# Antibody substitutions against UPF0235 protein DCC88_12270

The target is UPF0235 protein DCC88_12270 from *Spirobacillus cienkowskii*.

Target sequence: MTIPTTIKIKVTTRAKTEKIKQEVLPDNSIFLRVYVTAPPEDGKANDAVIKLIAKSFGVSKSSVSIIKGQTSREKVLEIK

Starting antibody Fv, numbered sequentially along each chain: VH: QVQLVQSGGEVKKPGASVKVSCKASGYLSDIYAISWVRQAPGQGLEWMGWIDPSDGKGKYAQKVQGRVSMTIDTHTSTANMELRSLRSDDTAVYYCAKLLILKQRGGKTKQMDVWGQGTTVTVSS VL: DVVMTQSPLSLPVTLGQPASISCRSSQSLVNSNGNNQLSWFQQRPGQSPRRLIYKASNRASGVPDRFSGSGSGTDFTLKISRVEAEDVGVYYCMQILQLPLTFGGGTKVEIK

This is the structural model for those sequences.
């Protein structure tokens, strides 16, 4: 039995390239800046984020879900 | 998946140096590092070291400390490992492997998922 | 350094039968998040290692469901429910909790 990892992210849409950057906050907590080429339209950007995170983490797409911030640029992901 | 493609095999004499390169396909990411692992003929896997992304410094296994340098060029997505003062017992297949690192509250999560194809280094007189 | 001990070193198996590989660590592999930082790799003859299992029990993408991992703390098991010809190779456990990263000595699975 494993405990899923939760990760805070900030999404930039319409980026020139897809990439992920890790940022360290002043309290030593970490979030990821996630850049996708998809438009900000709800659903399209979310699908691109899930695909990019799954690819980068080496997990299936079904292992990645958005648990908070479905319509916000600031989201919380759960990665099984 | 990200793919890691390594430079070709090399034959070296004792006392020489070798540099193995490892190029990552796909996009640049700050969330993973390249780690190096070697395998002598008929033997198991031995971790050699990595560049720690938190401070940008090489962290090396004690057995190779002082003889190894590792670099990463984010422009070319290429990692290099140089091993100096080669000895016959450095004969091995050298692998690069993707090491995913996530700092979270309460600790770090690491995963090693993708491996390069390996580079055979033979040290003989 | 965390010492990783695998058994058996050699595991001849009849095709279609189960296989079980043990891995023990000299200290707990549970991180602050409650996850075991233990991975299993398969190395087929002439190939580089391939990840099978992460977090002790999570199957990596593309790995057949006949592979399963279990265990917690210091005691871990990799099982192959029905060994196929393509499963021949050496299997390694690895702890990724702390540096230096350390591997088990390997278990060679072969068809008898």
């Amino acid at each position: 039995m494993t405990i899923p990892t939760t990760i805070k992210i900030k999404v930039t849409t319409r980026a020139k390239t897809e990439k992920i950057k890790q940022e360290v906050l002043p309290d030593n907590s970490i979030f990821l800046r996630v850049y996708v080429t998809a438009p900000p339209e709800d659903g399209k950007a979310n699908d691109a984020v899930i695909k990019l995170i799954a690819k980068s983490f080496g997990v299936s797409k079904s292992s990645v879900s958005i648990i908070k911030g479905q319509t916000s640029r600031e989201k919380v992901l759960e990665i099984k | 998946q990200v793919q890691l493609v390594q430079s070709g095999g090399e034959v070296k004499k004792p006392g020489a140096s070798v540099k193995v390169s490892c190029k990552a396909s796909g996009y640049l990411s700050d969330i993973y590092a390249i780690s190096w692992v070697r395998q002598a003929p008929g033997q198991g896997l031995e971790w050699m070291g990595w560049i720690d992304p938190s401070d940008g410094k090489g962290k090396y296994a004690q057995k190779v400390q002082g003889r190894v340098s590792m670099t990463i060029d984010t422009h070319t997505s290429t990692a290099n490992m140089e091993l100096r003062s080669l000895r016959s017992d450095d004969t091995a297949v050298y692998y690069c492997a993707k090491l995913l690192i996530l700092k979270q509250r309460g600790g770090k999560t690491k995963q090693m998922d993708v491996w390069g194809q390996g580079t055979t280094v033979t040290v003989s007189s | 350094d965390v010492v990783m001990t695998q058994s058996p070193l050699s595991l001849p198996v009849t095709l279609g039968q189960p296989a079980s590989i043990s891995c023990r660590s000299s200290q707990s592999l549970v991180n602050s998040n409650g996850n075991n930082q233990l991975s299993w790799f398969q190395q087929r003859p002439g190939q580089s290692p391939r990840r099978l299992i992460y977090k002790a029990s999570n199957r990596a993408s593309g790995v057949p469901d006949r592979f399963s991992g279990s265990g917690s703390g210091t005691d871990f098991t990799l099982k192959i429910s029905r060994v196929e010809a393509e499963d021949v190779g050496v299997y390694y456990c690895m702890q990724i909790l702390q540096l230096p990263l350390t591997f088990g000595g390997g278990t060679k699975v072969e068809i008898k």

All structures and effects described here are computational predictions of the binding interface, not measurements.

## Trial 1: light-chain Asn58→Thr

Light-chain Asn58, in CDR-L2, rests against target Thr2 and hydrogen-bonds to it. With threonine here, predicted affinity decreases, so the starting design remains the template. The variant cannot be placed reliably on the target, but the shorter, branched side chain may be unable to reproduce that bond.

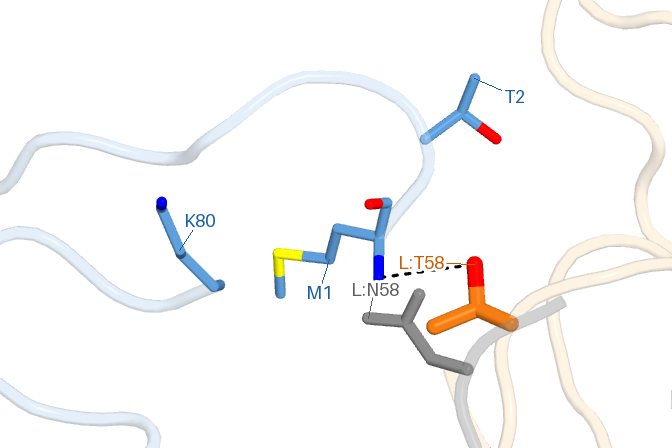
Light-chain Asn58→Thr, with the old side chain in gray, the new one in orange, and target Met1, Thr2 and Lys80 in blue. Dashes in these pictures mark polar contacts in a single prediction; a bond that most other predictions lack is treated as absent in the text.

## Trial 2: heavy-chain Tyr27→Ser

In CDR-H1, heavy-chain Tyr27 lies against target Lys55. Predicted affinity decreases with serine, and the substitution is dropped. The modelled binding mode is uncertain; perhaps so small a residue gives the loop too little support.

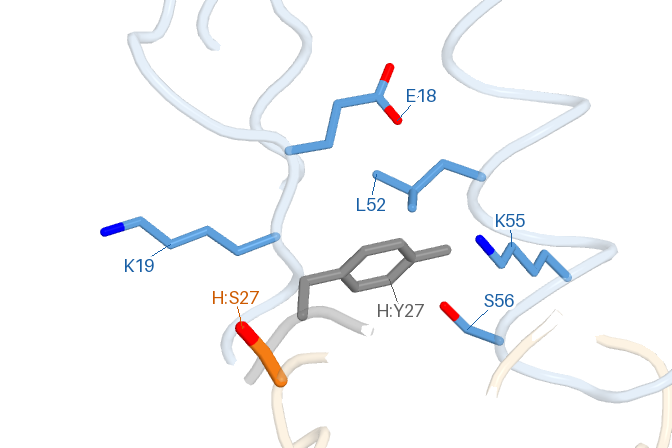
Heavy-chain Tyr27→Ser, overlaid on the template's pose near target Lys19, Leu52 and Lys55.

## Trial 3: heavy-chain Tyr27→Ile + heavy-chain Gly106→Ser + light-chain Ser61→Gly

Heavy-chain Tyr27 contacts target Lys55, while heavy-chain Gly106 in CDR-H3 has no lasting partner. Light-chain Ser61 in CDR-L2 only grazes target Gly58, Val59 and Ser60. Predicted affinity increases, and this variant becomes the template.

None of the new residues gains a steady contact, but their neighbors shift. Heavy-chain Leu28 forms a backbone hydrogen bond with target Ile20 and meets target Leu52, and heavy-chain Ser29 replaces Ile31 against target Ile20. Heavy-chain Lys103 leaves target Ile30. A better seated CDR-H1 could explain the gain, though no single substitution can be credited.

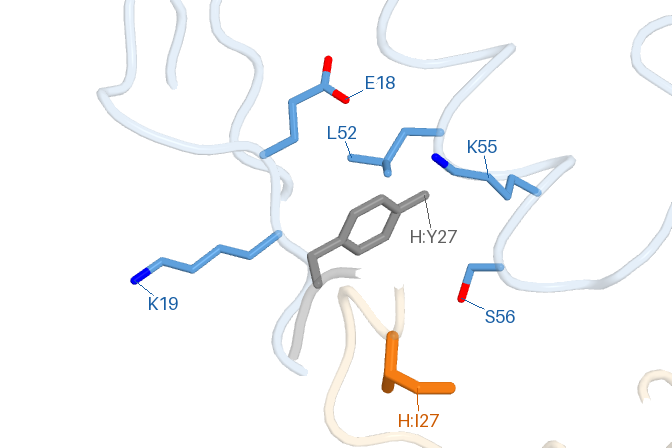
Heavy-chain Tyr27→Ile with target Lys19, Leu52 and Lys55.

## Trial 4: heavy-chain Lys103→Leu

Heavy-chain Lys103, in CDR-H3, hydrogen-bonds through its backbone to target Gln22. Leucine leaves predicted affinity essentially unchanged and is not kept. Packing against Gln22 replaces the bond, and heavy-chain Leu28 loses target Leu52, so gains and losses may roughly cancel.

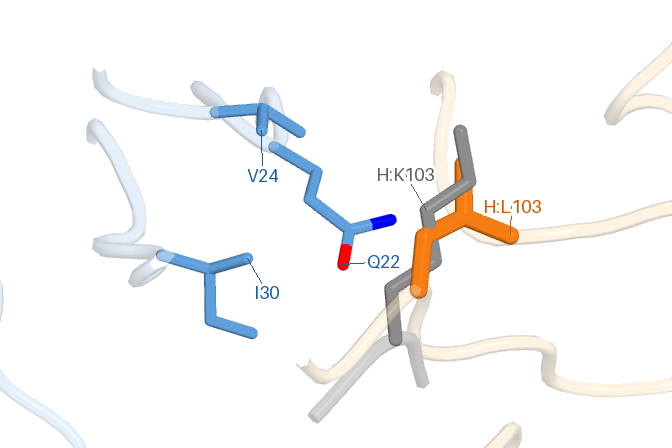
Heavy-chain Lys103→Leu with target Gln22, Val24 and Ile30.

## Trial 5: heavy-chain Leu28→Ala + heavy-chain Ile31→Met + light-chain Asn58→Ile

Heavy-chain Leu28 engages target Ile20 and Leu52, and heavy-chain Ile31 sits against target Gln22 and Phe57. Light-chain Asn58 hydrogen-bonds to target Thr2 and the Lys80 backbone. Predicted affinity decreases sharply, and the template stays.

No dependable pose emerges. Alanine removes hydrophobic bulk, methionine adds flexibility and isoleucine cannot form side-chain hydrogen bonds, so any of them could contribute.

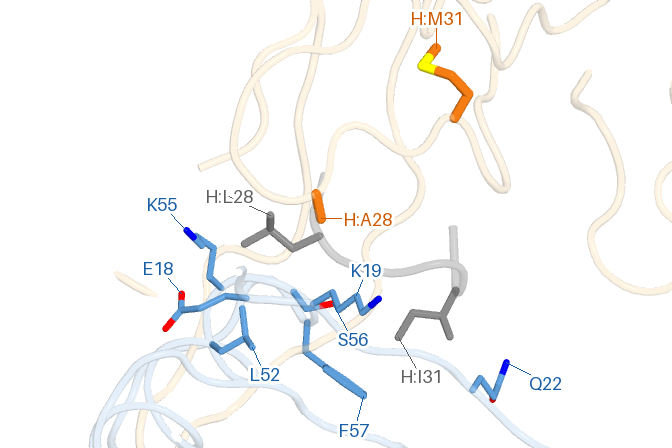
Heavy-chain Leu28→Ala + Ile31→Met, overlaid on the template's pose near target Gln22, Leu52 and Phe57.

## Trial 6: light-chain Tyr54→Phe

Light-chain Tyr54, a framework residue, leans on target Val59 and hydrogen-bonds to the backbone of target Lys80. Removing its hydroxyl decreases predicted affinity, so tyrosine is retained.

Phenylalanine keeps the Val59 contact but loses the bond. Since the ring still packs, and heavy-chain Lys103 even regains target Ile30, the missing hydrogen bond is the likely cost.

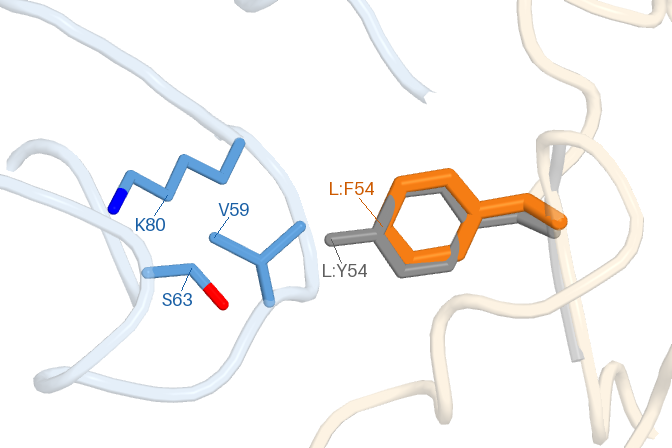
Light-chain Tyr54→Phe with target Val59, Ser63 and Lys80.

## Trial 7: heavy-chain Asp30→Leu + light-chain Tyr54→Trp + light-chain Gly61→Ser

Heavy-chain Asp30 in CDR-H1 follows a target strand, touching Lys21 and bonding to the backbones of Ile20 and Gln22. Light-chain Tyr54 engages target Val59 and Lys80, and light-chain Gly61 skims target Gly58 to Ser60. The result is a large decrease in predicted affinity, and nothing is carried forward.

The new contacts are uncertain. Losing the aspartate's polar group or replacing tyrosine with a bulkier ring is a plausible cause, but the effects cannot be separated.

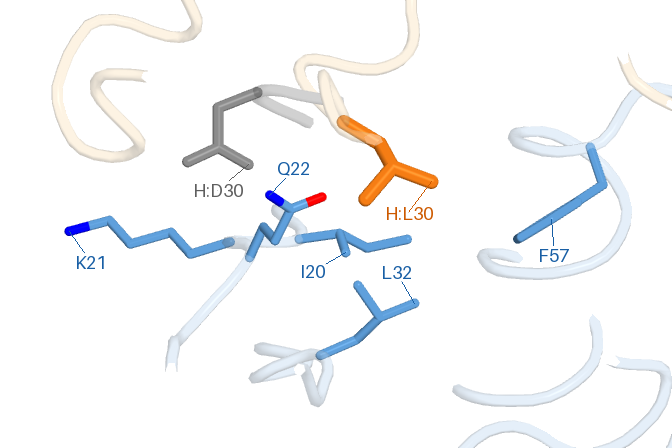
Heavy-chain Asp30→Leu with target Ile20, Lys21 and Gln22.

## Trial 8: heavy-chain Lys98→Tyr + heavy-chain Leu100→Trp + light-chain Ser57→Leu

In CDR-H3, heavy-chain Lys98 hydrogen-bonds to the backbone of target Ser56, and heavy-chain Leu100 rests on target Phe57. Light-chain Ser57 in CDR-L2 hardly reaches target Thr2. Predicted affinity decreases steeply, leaving the template unchanged.

The complex has no well-defined arrangement. The large aromatics may crowd the surface around Phe57 while removing an amine well suited to backbone carbonyls.

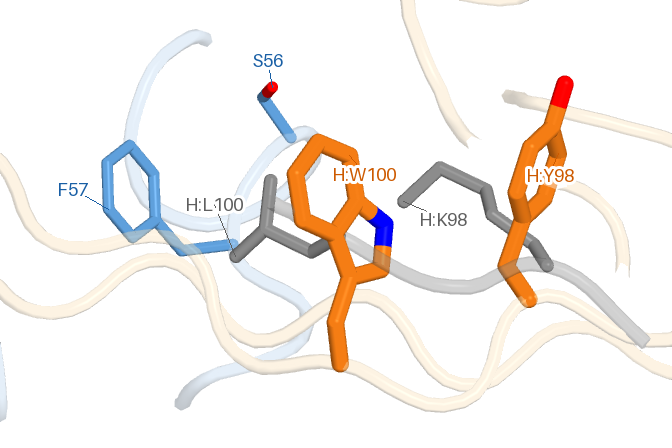
Heavy-chain Lys98→Tyr + Leu100→Trp, overlaid on the template's pose near target Ser56 and Phe57.

## Trial 9: light-chain Asn35→Ser

Light-chain Asn35, in CDR-L1, packs against target Ile3 and hydrogen-bonds to its backbone. Serine decreases predicted affinity and is discarded. It makes only glancing contact with Ile3, probably because it is too short to span the gap the amide bridges.

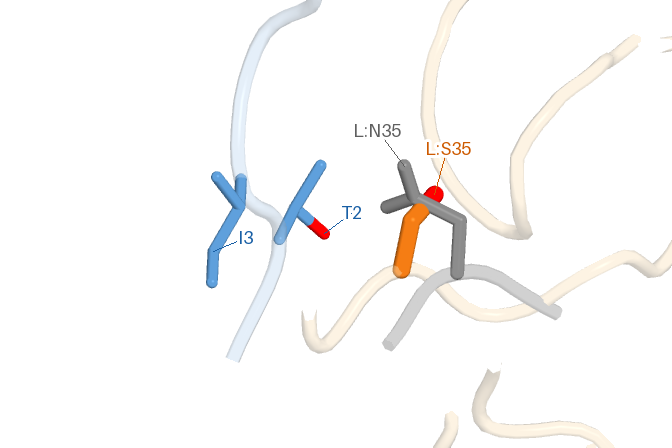
Light-chain Asn35→Ser with target Thr2 and Ile3.

## Trial 10: light-chain Gly34→Arg

The adjacent light-chain Gly34 just brushes target Ile3. Predicted affinity decreases with arginine, so glycine stays.

Arginine does pack against Ile3, and heavy-chain Leu28 picks up target Lys55, but light-chain Asn58 loses its packing on target Thr2. The added bulk may disturb the fit around the target's N-terminus, or the loop may need glycine's backbone freedom.

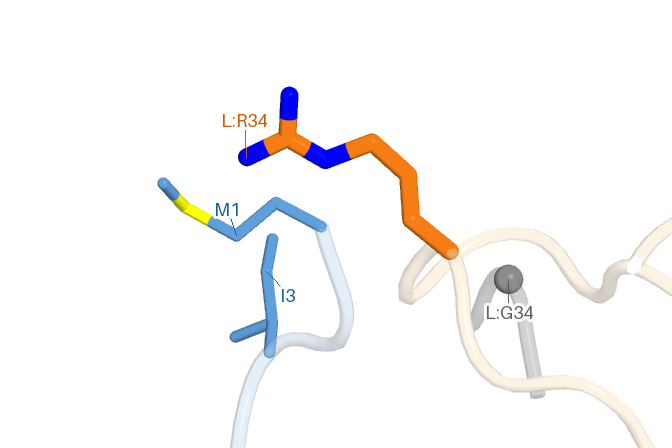
Light-chain Gly34→Arg with target Met1 and Ile3.

## Trial 11: heavy-chain Lys110→Tyr

Heavy-chain Lys110 sits in CDR-H3 without any persistent target contact. With tyrosine, predicted affinity increases substantially, giving a new template.

Tyrosine has no steady partner either. Elsewhere, heavy-chain Ile31 regains target Ile20, the heavy-chain Ile101 backbone bonds to target Gln22, and heavy-chain Lys103 reaches target Val24. Heavy-chain Leu28 and Leu102 give up target Leu52 and Ile7, respectively. The benefit appears indirect, perhaps because the ring favors a better fitting CDR-H3 shape.

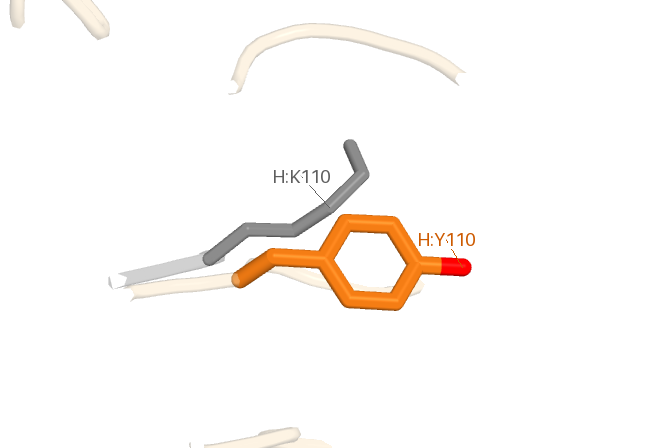
Heavy-chain Lys110→Tyr, with no target residue near enough to be drawn.

## Trial 12: heavy-chain Tyr32→Glu

Heavy-chain Tyr32, in CDR-H1, makes only faint contact with Ser56 on a target helix. Glutamate increases predicted affinity and joins the template.

It both packs against Ser56 and hydrogen-bonds to it. A carboxylate is a good acceptor for a serine hydroxyl, which likely explains the gain. Heavy-chain Ile31 also moves from target Phe57 to Leu32, while heavy-chain Ile101 loses its bond to target Gln22 and heavy-chain Arg105 its packing on target Asn28.

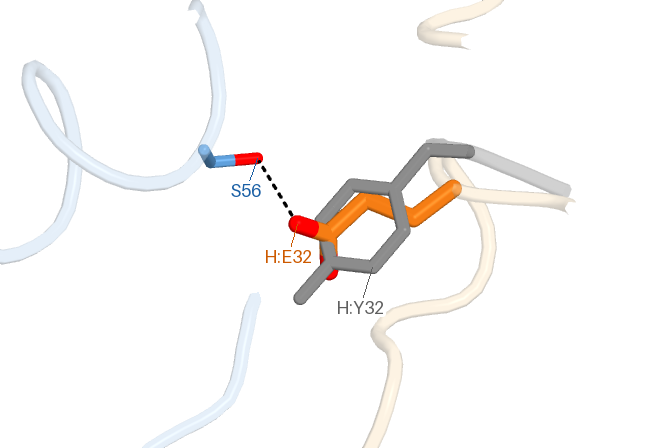
Heavy-chain Tyr32→Glu with target Ser56.

## Trial 13: heavy-chain Lys103→Leu

In the current template, heavy-chain Lys103 lies across target Gln22 and Val24, besides making its backbone bond to Gln22. This time predicted affinity decreases strongly, and lysine is kept.

Leucine preserves the Gln22 contacts but misses Val24. Heavy-chain Asp30 loses its bond to target Gln22, and heavy-chain Gln104 loses target Asn28 and Ile30. Lysine's longer chain may now help seat the loop, which would explain why a substitution that is neutral in trial 4 becomes costly.

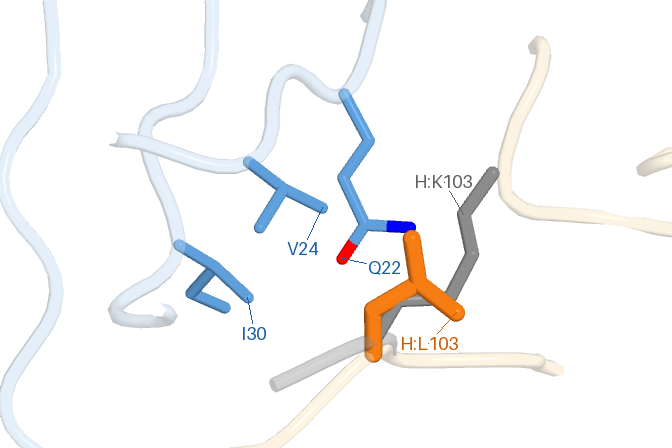
Heavy-chain Lys103→Leu beside target Gln22, Val24 and Ile30.

## Trial 14: heavy-chain Ser29→Met + Glu32→Leu + Leu102→His

Heavy-chain Ser29 and Glu32 hydrogen-bond to the target's Ile20 backbone and Ser56, respectively. Heavy-chain Leu102, in CDR-H3, nestles against target Ile30 and Phe57. A large decrease in predicted affinity follows, and the template stands.

The variant's placement is unreliable. A likely problem is mismatched chemistry, with greasy side chains at hydrogen-bonding sites and a polar ring facing a hydrophobic patch.

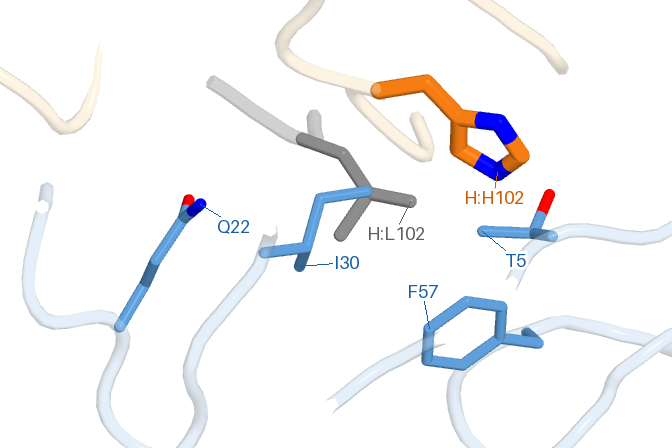
Heavy-chain Leu102→His, overlaid on the template's pose near target Thr5, Gln22, Ile30 and Phe57.

## Trial 15: heavy-chain Ile101→Leu + heavy-chain Gln104→Val + light-chain Asn58→Asp

In CDR-H3, heavy-chain Ile101 grazes target Gln22, while heavy-chain Gln104 bonds to the target's Asn28 backbone and touches Ile30. Light-chain Asn58 engages target Thr2. Predicted affinity decreases markedly, so the set is dropped.

Leucine and aspartate keep their predecessors' contacts. Valine merely rests on Asn28, losing both the bond and Ile30, and heavy-chain Asp30 loses its bond to target Gln22. That makes valine a suspect, although aspartate's added charge could also matter.

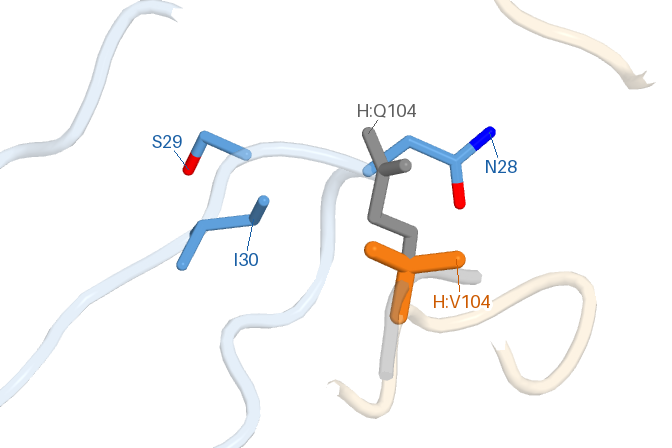
Heavy-chain Gln104→Val with target Asn28, Ser29 and Ile30.

## Trial 16: heavy-chain Asp30→Glu + heavy-chain Arg105→Glu + light-chain Asn35→Tyr

Heavy-chain Asp30 hydrogen-bonds to target Ile20 and Gln22, heavy-chain Arg105 in CDR-H3 to target Pro26 and Asn28, and light-chain Asn35 to target Ile3. Together, the substitutions greatly decrease predicted affinity and are not adopted.

Heavy-chain Glu30 retains only packing on target Lys21, and heavy-chain Glu105 holds target Asn28 but loses Pro26. Light-chain Tyr35 covers target Ile3 and Pro4 and bonds to the Pro4 backbone, while light-chain Lys55 and Asn58 each lose an interaction with target Thr2. The new packing apparently cannot repay the lost hydrogen bonds.

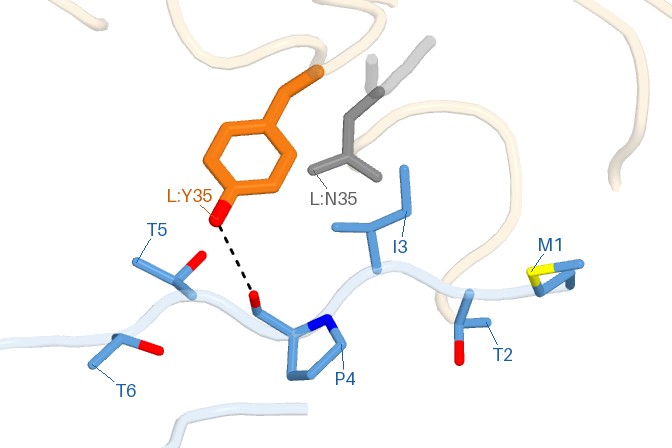
Light-chain Asn35→Tyr with target Thr2, Ile3, Pro4 and Thr5.

## The final design and what the target wants

The best design is the template from trial 12, with predicted affinity far above the start. It carries heavy-chain Tyr27→Ile + Tyr32→Glu + Gly106→Ser + Lys110→Tyr and light-chain Ser61→Gly.

Final sequence: VH: QVQLVQSGGEVKKPGASVKVSCKASGILSDIEAISWVRQAPGQGLEWMGWIDPSDGKGKYAQKVQGRVSMTIDTHTSTANMELRSLRSDDTAVYYCAKLLILKQRSGKTYQMDVWGQGTTVTVSS VL: DVVMTQSPLSLPVTLGQPASISCRSSQSLVNSNGNNQLSWFQQRPGQSPRRLIYKASNRAGGVPDRFSGSGSGTDFTLKISRVEAEDVGVYYCMQILQLPLTFGGGTKVEIK

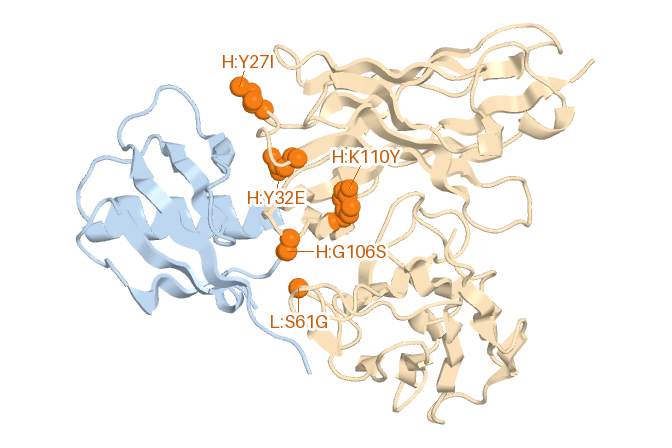
The whole final complex, with the target in pale blue, the binder in pale orange and side chains that differ from the start as orange spheres.

The predictions favor a compact hydrophobic center ringed by hydrogen bonds, many to the target's backbone. Heavy-chain Ile31, Leu100 and Leu102 supply aliphatic side chains for target Ile20, Ile30, Leu32 and Phe57. Beside them, small polar heavy-chain Ser29 and Asp30 follow the target strand from Ile20 to Gln22, while heavy-chain Glu32 and Lys98 offer an acceptor and a donor around target Ser56.

Long, polar heavy-chain Lys103, Gln104 and Arg105 reach along target Gln22 to Ile30, and heavy-chain Ser106 now bonds to target Asn28. Tyrosine is favored over lysine at heavy-chain position 110 despite lacking a steady contact. On the light chain, the predictions prefer Gly34 and the amides of Asn35 and Asn58 at the target's N-terminus, and Tyr54's hydroxyl at its C-terminal Lys80.

They disfavor shortening these amides or trading hydrogen-bonding groups for hydrophobic bulk. Aromatic or polar replacements in the center also look risky, although that evidence comes only from combined substitutions.